Scientist: The target is the RNA-binding protein KhpA, from Myxococcia.

Target sequence: MNELVKTIVASIVDAPTEVRTFVVESGSTIVIELTVARDDIGKVIGRQGSMARSLRTILSNAATKLQRRSVLQIIE

Starting antibody Fv, with each chain numbered sequentially from its first residue: VH: QVQLVESGGGVVQPGGSLRLSCAASGFTFSDYAMHWVRQVPGKGLEWVAIIYGKNGDTYYADSVQGRFTISRDNSKKTLFLRMNSLRAEDTAVYYCAKLLEGTNFFAYWGQGTLVTVSS VL: DIQMTQSPSTLSASVGDRVTITCRASQGIYIYVAWYQQKPGKAPKLLIYKASNLHSGVPSRFSGSGSGTEFTLTITSLQPEDFATYYCQQSTEQLTFGQGTKVEIK

The two are predicted to dock like this:
Amino acid sequence: MNELVKTIVASIVDAPTEVRTFVVESGSTIVIELTVARDDIGKVIGRQGSMARSLRTILSNAATKLQRRSVLQIIE
Amino acid sequence: QVQLVESGGGVVQPGGSLRLSCAASGFTFSDYAMHWVRQVPGKGLEWVAIIYGKNGDTYYADSVQGRFTISRDNSKKTLFLRMNSLRAEDTAVYYCAKLLEGTNFFAYWGQGTLVTVSS
Amino acid sequence: DIQMTQSPSTLSASVGDRVTITCRASQGIYIYVAWYQQKPGKAPKLLIYKASNLHSGVPSRFSGSGSGTEFTLTITSLQPEDFATYYCQQSTEQLTFGQGTKVEIK
């Protein structure tokens, strides 16, 4: 799941080499911390949060298949 | 040293408009997202809006979407909140706020400016 | 939305007391919680971030703990300047704050 996030985000940011993910499992929750270059944060969030919502939806659907909850924390 | 100073609060009638300002110093203003957070006197805190530094993208709480406009002037290091169609429930102290770098938590706050929406 | 519920709403204590304030998230939020102190007429002041990290300049008598849905703020020896209202805040989705805990002189 973190590689999926990394791949998508790397395709939309200006500094793909600065994309980092950190994964923690906390109970039934899969936590993915995403860090990007400061100037790329707006691209990852999108207008009115539209990109972040799309990423969270994709991850939620994948986690639900595993009977888990996902949290995507975009470090700002 | 980061410093944030709000101004522009006051008393306004329902349906009225008001513009808040926040003067920022002590950091590279254009590099950072800026936020407004409000607090009803004696009650809880509510996040209101964010504007990103470079691309100027904005994001609003549902309670203010379509009525409030966040903007910034990076050359003057100033954040703005234009509030239209004000309602009684918009009465609050409005804070200009900035995140602690590397986190999603507010380390820097202004002293706040009071907006009162009253007949 | 993730709701943050604090307990107690009001707490009476004496100088020197050990004080514990609890915050419960409606869903698992790992460690993405902060604690703020607010005195009347002042802005909130960040005390703890990411559940347990002490913010710069905050006295070591403050500590935070918890993970998942349950979080605590502890003051190990209450000082006169610690009488204030305390808020928790989560940052995993749209930011939400707890309703506050007022710490008063007994």
């Amino acid at each position: 799941m973190n590689e999926l996030v990394k791949t998508i985000v790397a395709s939309i940011v200006d500094a793909p080499t600065e994309v980092r993910t950190f994964v923690v499992e906390s109970g039934s929750t899969i936590v993915i911390e995403l860090t990007v270059a400061r100037d790329d944060i707006g691209k990852v969030i999108g207008r009115q949060g539209s990109m972040a919502r799309s990423l969270r939806t994709i991850l939620s659907n994948a986690a639900t298949k595993l009977q888990r909850r996902s949290v995507l924390q975009i470090i700002e | 040293q980061v410093q944030l100073v709000e101004s522009g609060g006051g008393v306004v009638q329902p349906g009225g408009s008001l513009r808040l300002s926040c003067a920022a110093s002590g950091f590279t203003f254009s590099d950072y997202a800026m936020h407004w957070v409000r607090q009803v006197p004696g009650k809880g805190l509510e996040w209101v809006a964010i504007i990103y530094g470079k691309n100027g993208d904005t994001y609003y709480a549902d309670s203010v979407q379509g009525r409030f406009t966040i903007s910034r002037d990076n050359s003057k290091k100033t954040l703005f909140l234009r509030m239209n169609s004000l309602r009684a429930e918009d009465t609050a102290v409005y804070y200009c706020a900035k995140l602690l770098e590397g986190t999603n938590f507010f380390a820097y706050w202004g002293q706040g400016t009071l907006v009162t929406v009253s007949s | 939305d993730i709701q943050m519920t604090q307990s107690p709403s009001t707490l009476s204590a004496s100088v020197g007391d050990r004080v514990t304030i609890t915050c419960r998230a409606s869903q698992g939020i790992y460690i993405y919680v902060a604690w703020y102190q607010q005195k009347p007429g002042k802005a909130p002041k960040l005390l703890i971030y990411k559940a347990s990290n002490l913010h710069s300049g905050v006295p070591s008598r403050f500590s935070g703990s918890g993970s998942g849905t349950e979080f605590t703020l502890t003051i190990t020896s209450l000082q006169p300047e610690d009488f204030a209202t305390y808020y928790c805040q989560q940052s995993t989705e749209q930011l939400t704050f707890g309703q506050g805990t007022k710490v008063e002189i007994k």

Structures and binding effects alike are computed from models here, and no experiment has yet tested them.

Scientist: Take H:p.Asn104Tyr/L:p.Tyr32Ser/L:p.Thr92Ser, one edit in CDR-H3, one in CDR-L1 and one in CDR-L3. Would this mutant be predicted to disrupt binding to the target?

Colleague: Yes, binding is predicted to be badly disrupted, so the starting design remains the working design. There, the H:Asn104 side chain hydrogen-bonds to the backbone of KhpA Ile74 and Glu76. L:Tyr32 lies against KhpA Val31, Glu33 and Gln73 and hydrogen-bonds to Glu33, while L:Thr92 covers Val71. With all three replaced, the model no longer settles on a trustworthy placement, so there are no new contacts to read. Serine is much smaller than tyrosine and may leave a gap at L:32, but the three edits can't be separated.

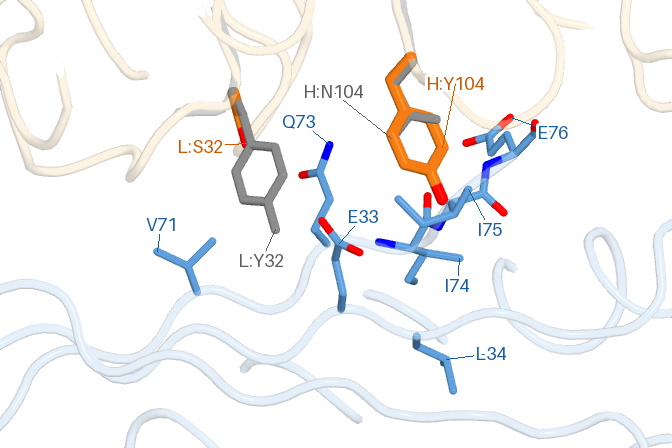
Close-up of H:p.Asn104Tyr and L:p.Tyr32Ser laid onto the earlier design's pose, with old side chains gray, new ones orange and target residues, including Glu33, Gln73, Ile74 and Glu76, blue. Dashes in these pictures mark polar contacts in a single prediction; the text follows the consensus of the predictions, so the two can differ.

Scientist: Next, two edits in CDR-L1: L:p.Tyr30Val/L:p.Tyr32Ser. Comment on whether they favour or disfavour predicted binding.

Colleague: They disfavour it, by a plain margin in the predictions, and neither is carried forward. L:Tyr30 sits against KhpA Val24, Ser26 and Val31. L:Val30 keeps all three neighbors and adds Glu25 and Thr29. L:Ser32, however, only grazes Val31 and Gln73, and the hydrogen bond to Glu33 is gone. The heavy chain also loses two backbone links to KhpA Gln48, from H:Thr58 and H:Tyr60. A new salt bridge from L:Glu93 to KhpA Arg56 doesn't make up for this. The small serine is a likely weak point, though the pair was tested only together.

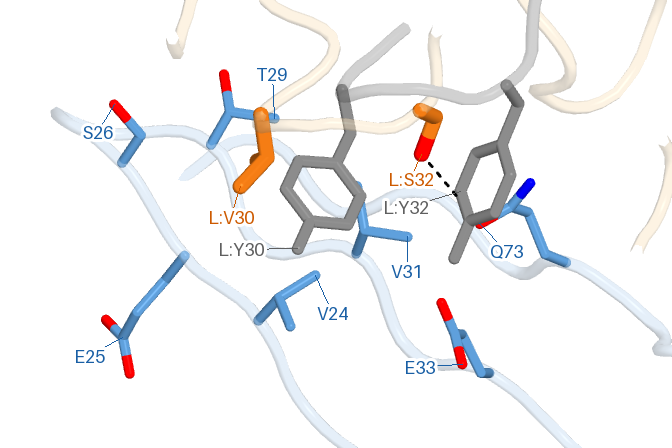
Close-up of L:p.Tyr30Val and L:p.Tyr32Ser, with target residues including Val24, Ser26, Val31, Glu33 and Gln73.

Scientist: Now a single edit in CDR-H2, H:p.Asn55Gly. Is predicted binding lower or higher after it?

Colleague: Neither; the prediction is essentially the same, and the working design stays as it was. H:Asn55 makes only faint contact with KhpA Gly42 and Lys43, and H:Gly55 makes no lasting contact at all. Its neighbor H:Lys54 picks up a salt bridge with KhpA Asp39, yet the prediction doesn't move. The simplest inference is that a side chain doing so little at the interface costs little to remove.

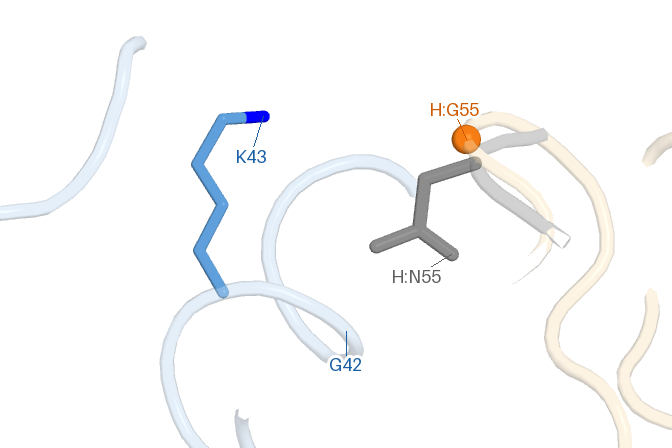
Close-up of H:p.Asn55Gly, with target residues Gly42 and Lys43.

Scientist: In CDR-L3, consider L:p.Ser91Tyr. Is this edit likely to be harmful to binding, as modelled?

Colleague: Yes, likely very harmful according to the predictions, and L:Ser91 is kept. That serine hydrogen-bonds to KhpA Gln73, partly through its own backbone. With tyrosine there, the model finds no placement it can trust. Size is the probable problem: a bulky ring has to fit where a very small side chain sat close to the target strand.

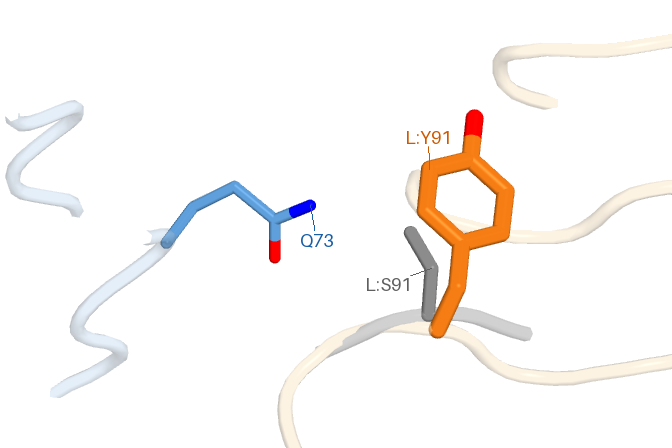
Close-up of L:p.Ser91Tyr, with target residue Gln73.

Scientist: Back to CDR-L1, with L:p.Tyr30Glu alone. Does it impair the predicted binding?

Colleague: Yes, binding is predicted to be severely impaired, and L:Tyr30 stays. The tyrosine rests on KhpA Val24, Ser26 and Val31, a largely apolar strand surface. The glutamate mutant has no dependable pose, so its contacts can't be described. A negative charge probably sits poorly against the two valines, where an aromatic ring can pack.

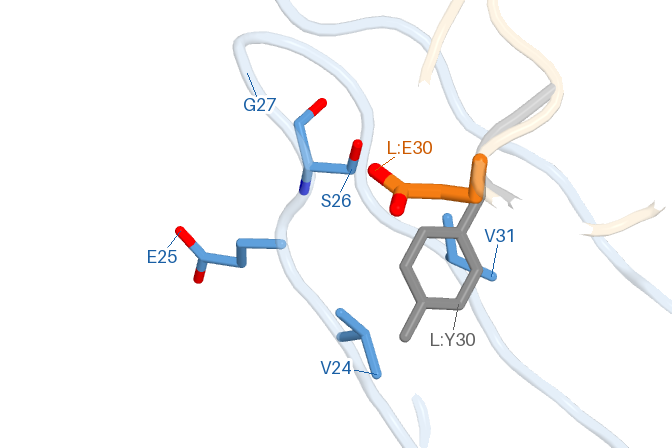
Close-up of L:p.Tyr30Glu laid onto the earlier design's pose, with target residues including Val24, Ser26 and Val31.

Scientist: In CDR-H2, suppose we make H:p.Tyr59Ser. Do we lose predicted affinity?

Colleague: No, we are predicted to gain it, plainly, so H:Ser59 enters the working design. H:Tyr59 covers KhpA Gln48 and Gly49; H:Ser59 still touches Gln48 but gives up Gly49. Elsewhere, H:Lys54 forms a salt bridge with KhpA Asp39, and H:Leu99 comes to rest on Glu76. Both of those also appeared in earlier mutants that did no better than the working design, so the contacts don't really explain the gain.

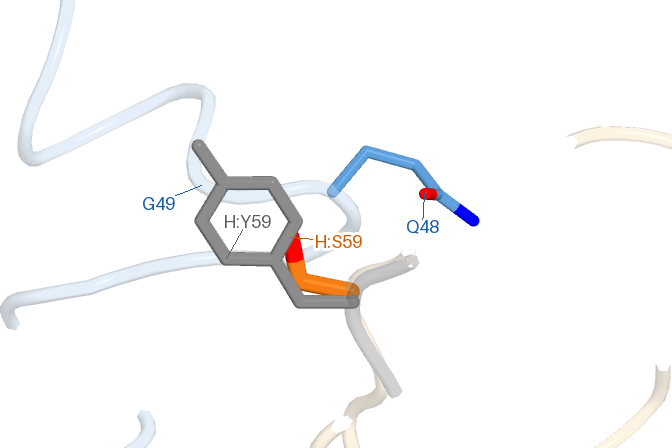
Close-up of H:p.Tyr59Ser, with target residues Gln48 and Gly49.

Scientist: On top of that, H:p.His35Arg/H:p.Asp57Val, in CDR-H1 and CDR-H2. Would these edits disrupt predicted binding?

Colleague: No, they are predicted to enhance it, again plainly, and both join the working design. H:His35 has no lasting contact with the target, whereas H:Arg35 forms a salt bridge with KhpA Glu76. H:Asp57 only skims Gly42, Gly46 and Arg47; H:Val57 packs against the two glycines. A new pairing of opposite charges and a better apolar fit are both plausible reasons, but the edits came together and their shares are unknown.

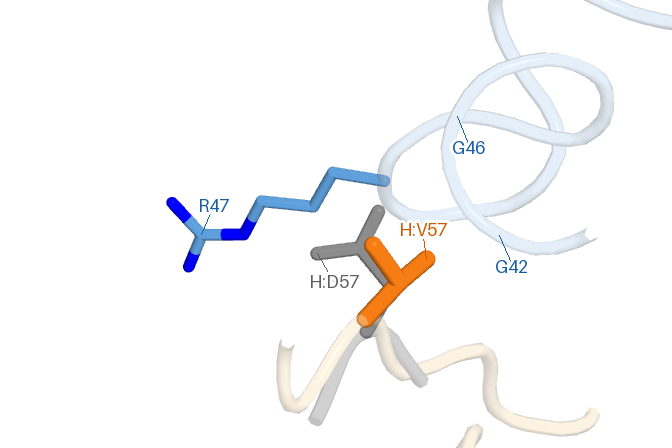
Close-up of H:p.Asp57Val, with target residues Gly42, Gly46 and Arg47.

Scientist: What about the opposite charge in CDR-L1, L:p.Tyr30Lys? Comment on whether it favours or disfavours predicted binding.

Colleague: It strongly disfavours it in the predictions, so L:Tyr30 is retained. The working design still has this ring against KhpA Val24, Ser26 and Val31, and with lysine the model loses any reliable placement. Glutamate had the same result, which suggests that charge of either sign suits this valine-lined patch poorly.

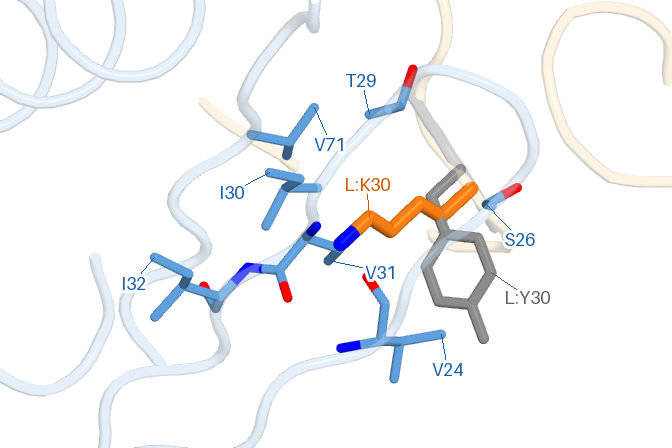
Close-up of L:p.Tyr30Lys laid onto the earlier design's pose, with target residues including Val24, Ser26, Val31 and Val71.

Scientist: Then H:p.Asp31Glu/H:p.Tyr32Phe/L:p.Tyr30Ser, two edits in CDR-H1 and one in CDR-L1. Is predicted binding lower or higher?

Colleague: Lower, by a large margin in the predictions, and none of the three is adopted. The heavy-chain contacts look much the same: H:Glu31 keeps the salt bridge with KhpA Arg38, and H:Phe32 still stacks against that arginine. On the light chain, L:Ser30 has only a slight touch on Val31, and L:Tyr32 lets go of Val71. The small, polar serine is the likeliest culprit on contacts, but this mutant can't prove it.

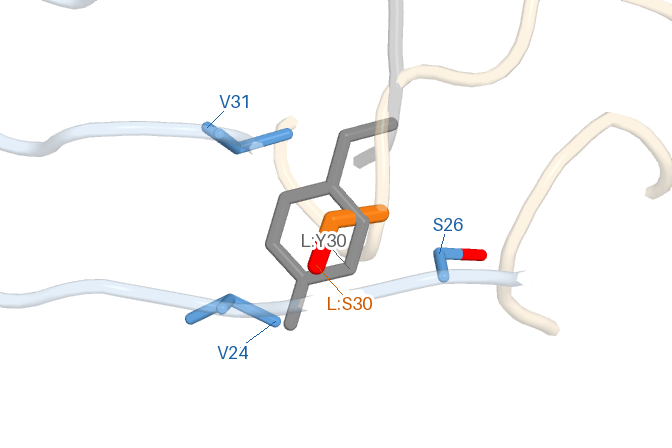
Close-up of L:p.Tyr30Ser, with target residues Val24, Ser26 and Val31.

Scientist: In CDR-H3, H:p.Leu99Asp. Is it likely to be harmful to predicted binding?

Colleague: Yes, very harmful as modelled, and H:Leu99 stays. The leucine rests on KhpA Glu76. H:Asp99 instead puts a negative charge close to that negatively charged residue, and repulsion is the natural inference. The mutant does relieve another such clash, since H:Asp31 no longer sits close to KhpA Asp39, but the prediction is still far worse.

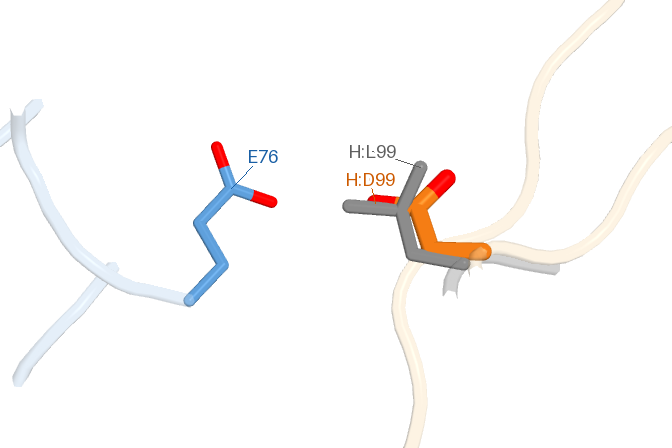
Close-up of H:p.Leu99Asp, with target residue Glu76.

Scientist: Next, H:p.Tyr52Ile in CDR-H2. Does it impair the predicted binding?

Colleague: Yes, binding is predicted to be plainly impaired, and H:Tyr52 remains. It covers KhpA Ile41, Gly42, Ile45 and Glu76 and hydrogen-bonds to Glu76. H:Ile52 reaches only Gly42. L:Tyr30 shifts a little, gaining Phe22 and a backbone hydrogen bond to Ser26, without rescuing the prediction. Isoleucine is apolar but smaller, and has no hydroxyl for a hydrogen bond, which fits the loss.

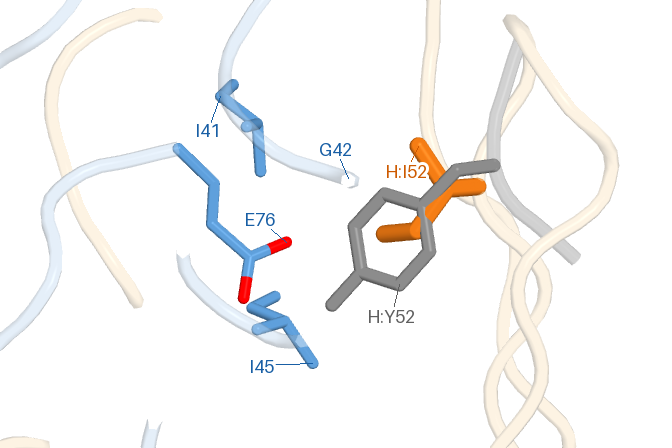
Close-up of H:p.Tyr52Ile, with target residues Ile41, Gly42, Ile45 and Glu76.

Scientist: Now H:p.Gly102Thr/L:p.Tyr30Ile, in CDR-H3 and CDR-L1. If we make both edits, do we lose predicted affinity?

Colleague: Yes, predicted affinity falls a long way, and the working design is unchanged. Yet the edited positions look well placed. H:Thr102 keeps the backbone-to-backbone hydrogen bond with KhpA Glu76, and L:Ile30 touches Val24, Glu25, Ser26, Thr29 and Val31. The losses are elsewhere: H:Gln65 leaves Gln48, the H:Asn104 side chain drops its bond to the Glu76 backbone, and L:Tyr32 leaves Val71. These don't clearly explain so large a fall, and neither edit can be singled out.

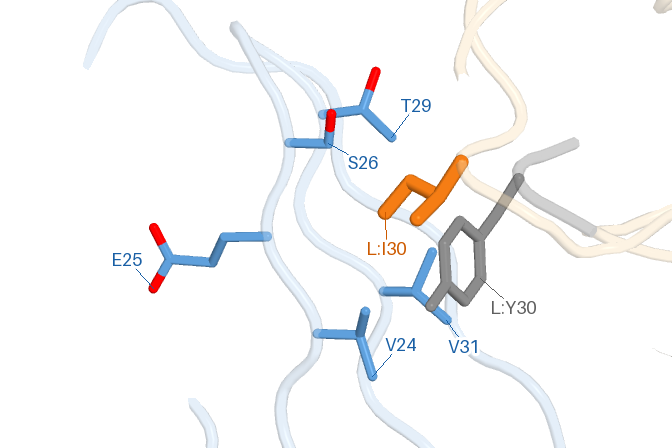
Close-up of L:p.Tyr30Ile, with target residues including Val24, Ser26 and Val31.

Scientist: Try H:p.Leu99Tyr/L:p.Tyr30Ser, again CDR-H3 with CDR-L1. Would it disrupt predicted binding?

Colleague: Yes, severe disruption is predicted, and both original residues are kept. The antibody is modelled in a different position on the target. H:Tyr99 now lies on KhpA Glu33 instead of Glu76, and L:Ser30 has no lasting contact. Serine may be too small to hold the valine patch that L:Tyr30 covers, but with two edits and a moved binder, the cause stays open.

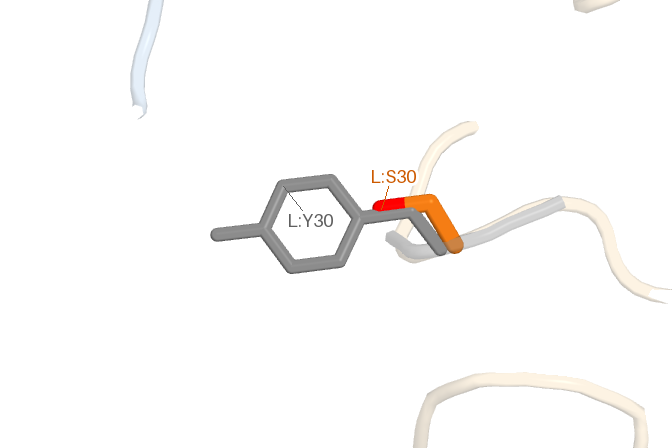
Close-up of L:p.Tyr30Ser, with the old binder laid onto the new pose and no target residue near enough to be drawn.

Scientist: Consider H:p.Asn104Asp/L:p.Tyr32Met/L:p.Glu93Arg, spanning CDR-H3, CDR-L1 and CDR-L3. Comment on whether it favours or disfavours predicted binding.

Colleague: It disfavours it heavily in the predictions, and nothing is carried forward. In the working design H:Asn104 bonds to the backbone of KhpA Ile74 and Glu76, L:Tyr32 covers Val31, Glu33, Val71 and Gln73 and bonds to Glu33, and L:Glu93 lies on Arg56. The mutant has no pose worth reading. One possible factor is charge, since L:Arg93 would bring a positive group towards KhpA Arg56, but no single edit can be blamed.

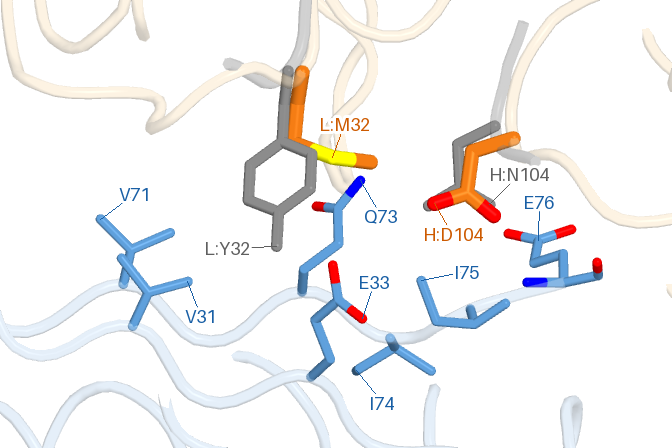
Close-up of L:p.Tyr32Met and H:p.Asn104Asp laid onto the earlier design's pose, with target residues including Glu33, Val71, Gln73, Ile74 and Glu76.

Scientist: Now H:p.Asn55Gly/H:p.Ser59Tyr/H:p.Phe106Leu, two edits in CDR-H2 and one in CDR-H3. Is predicted binding lower or higher?

Colleague: Higher, plainly so in the predictions, and all three edits enter the working design. H:Tyr59 is back on KhpA Gln48 and Gly49, where serine reached only Gln48. H:Gly55 gives up a faint contact, and position H:106 has no lasting target contact before or after. H:Asp31 now packs on Arg38, while H:Gln65 loses a hydrogen bond to Gln48. The larger tyrosine surface may help, but since serine also did well here in an earlier background, the gain can't be pinned on it.

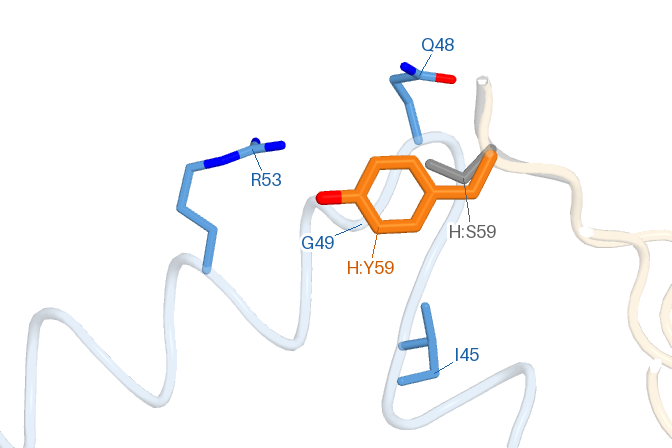
Close-up of H:p.Ser59Tyr, with target residues Ile45, Gln48, Gly49 and Arg53.

Scientist: And H:p.Asp31Trp/H:p.Leu99Tyr/L:p.Tyr30Ser, in CDR-H1, CDR-H3 and CDR-L1. Is this mutant likely to be harmful to predicted binding?

Colleague: Yes, very harmful as modelled, and the working design stands. The binder again moves to a different position. H:Asp31 had a salt bridge with KhpA Arg38; H:Trp31 sits instead on Gly27, Ser28 and Arg68. H:Tyr99 moves to Val24, and L:Ser30 barely meets Ile75. Tryptophan can't replace the acid's charge pairing with Arg38, which may contribute, but the edits can't be separated.

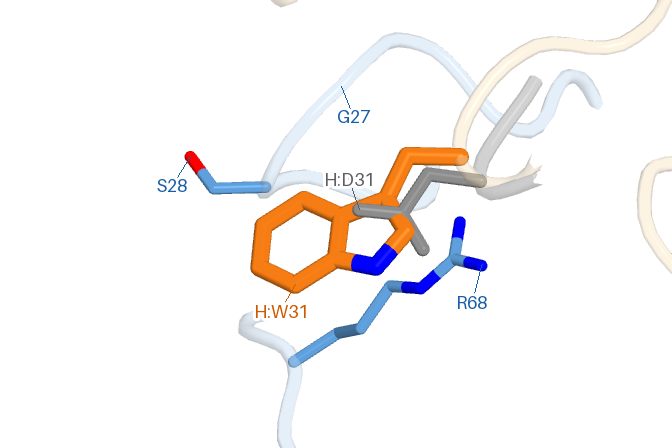
Close-up of H:p.Asp31Trp, with the old binder laid onto the new pose and target residues Gly27, Ser28 and Arg68.

Scientist: Which design ends up as the overall best, and how does it differ from the start?

Colleague: It is the working design carrying H:p.His35Arg/H:p.Asn55Gly/H:p.Asp57Val/H:p.Phe106Leu, with H:Tyr59 restored and the light chain unchanged. It is predicted to bind far better than the start.

Final design: VH: QVQLVESGGGVVQPGGSLRLSCAASGFTFSDYAMRWVRQVPGKGLEWVAIIYGKGGVTYYADSVQGRFTISRDNSKKTLFLRMNSLRAEDTAVYYCAKLLEGTNFLAYWGQGTLVTVSS VL: DIQMTQSPSTLSASVGDRVTITCRASQGIYIYVAWYQQKPGKAPKLLIYKASNLHSGVPSRFSGSGSGTEFTLTITSLQPEDFATYYCQQSTEQLTFGQGTKVEIK

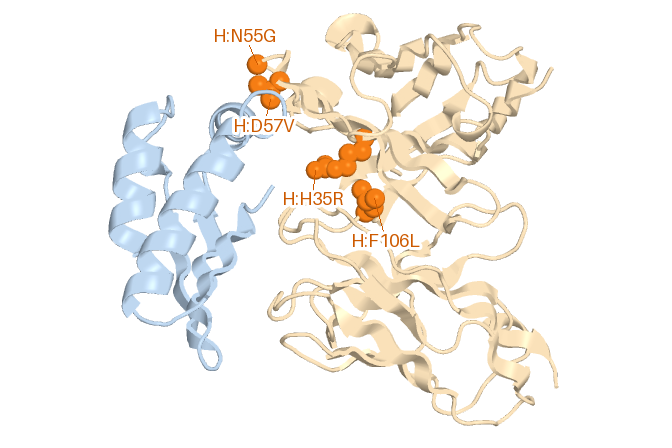
The whole final complex, with the target pale blue, the binder pale orange and the side chains that differ from the start shown as orange spheres.

Scientist: So what does this target want from a binder?

Colleague: On the light chain, the predictions favor an aromatic residue at L:30, over KhpA Val24, Ser26 and Val31. Either charge there, tested alone, is predicted to be very damaging; serine, valine and isoleucine appeared only in losing combinations. L:Tyr32 combines broad packing with a hydrogen bond to Glu33 and looks worth keeping, though it was never changed alone. L:91 should stay small beside Gln73, and L:Lys50 supplies a positive partner for Glu33.

On the heavy chain, H:Tyr52 is the clearest anchor: it needs both size and a hydrogen-bonding group to serve Ile41, Ile45 and Glu76. KhpA Arg38 suits acids, here H:Asp31 and H:Glu101, with H:Tyr32 packed against it. Glu76 suits a positive partner such as H:Arg35 and tolerates the apolar H:Leu99, but an acid at H:99 should be avoided. A small apolar residue at H:57 appears to suit Gly42 and Gly46, though it was tested only alongside H:Arg35.

Position H:59 is forgiving, since both tyrosine and serine appear in improved designs. H:55 matters little on its own. The backbone links from H:Thr58 and H:Tyr60 to Gln48, and from H:Gly102 to Glu76, are worth preserving, as is H:Asn104 on the backbone of Ile74 and Glu76, although their separate worth remains untested.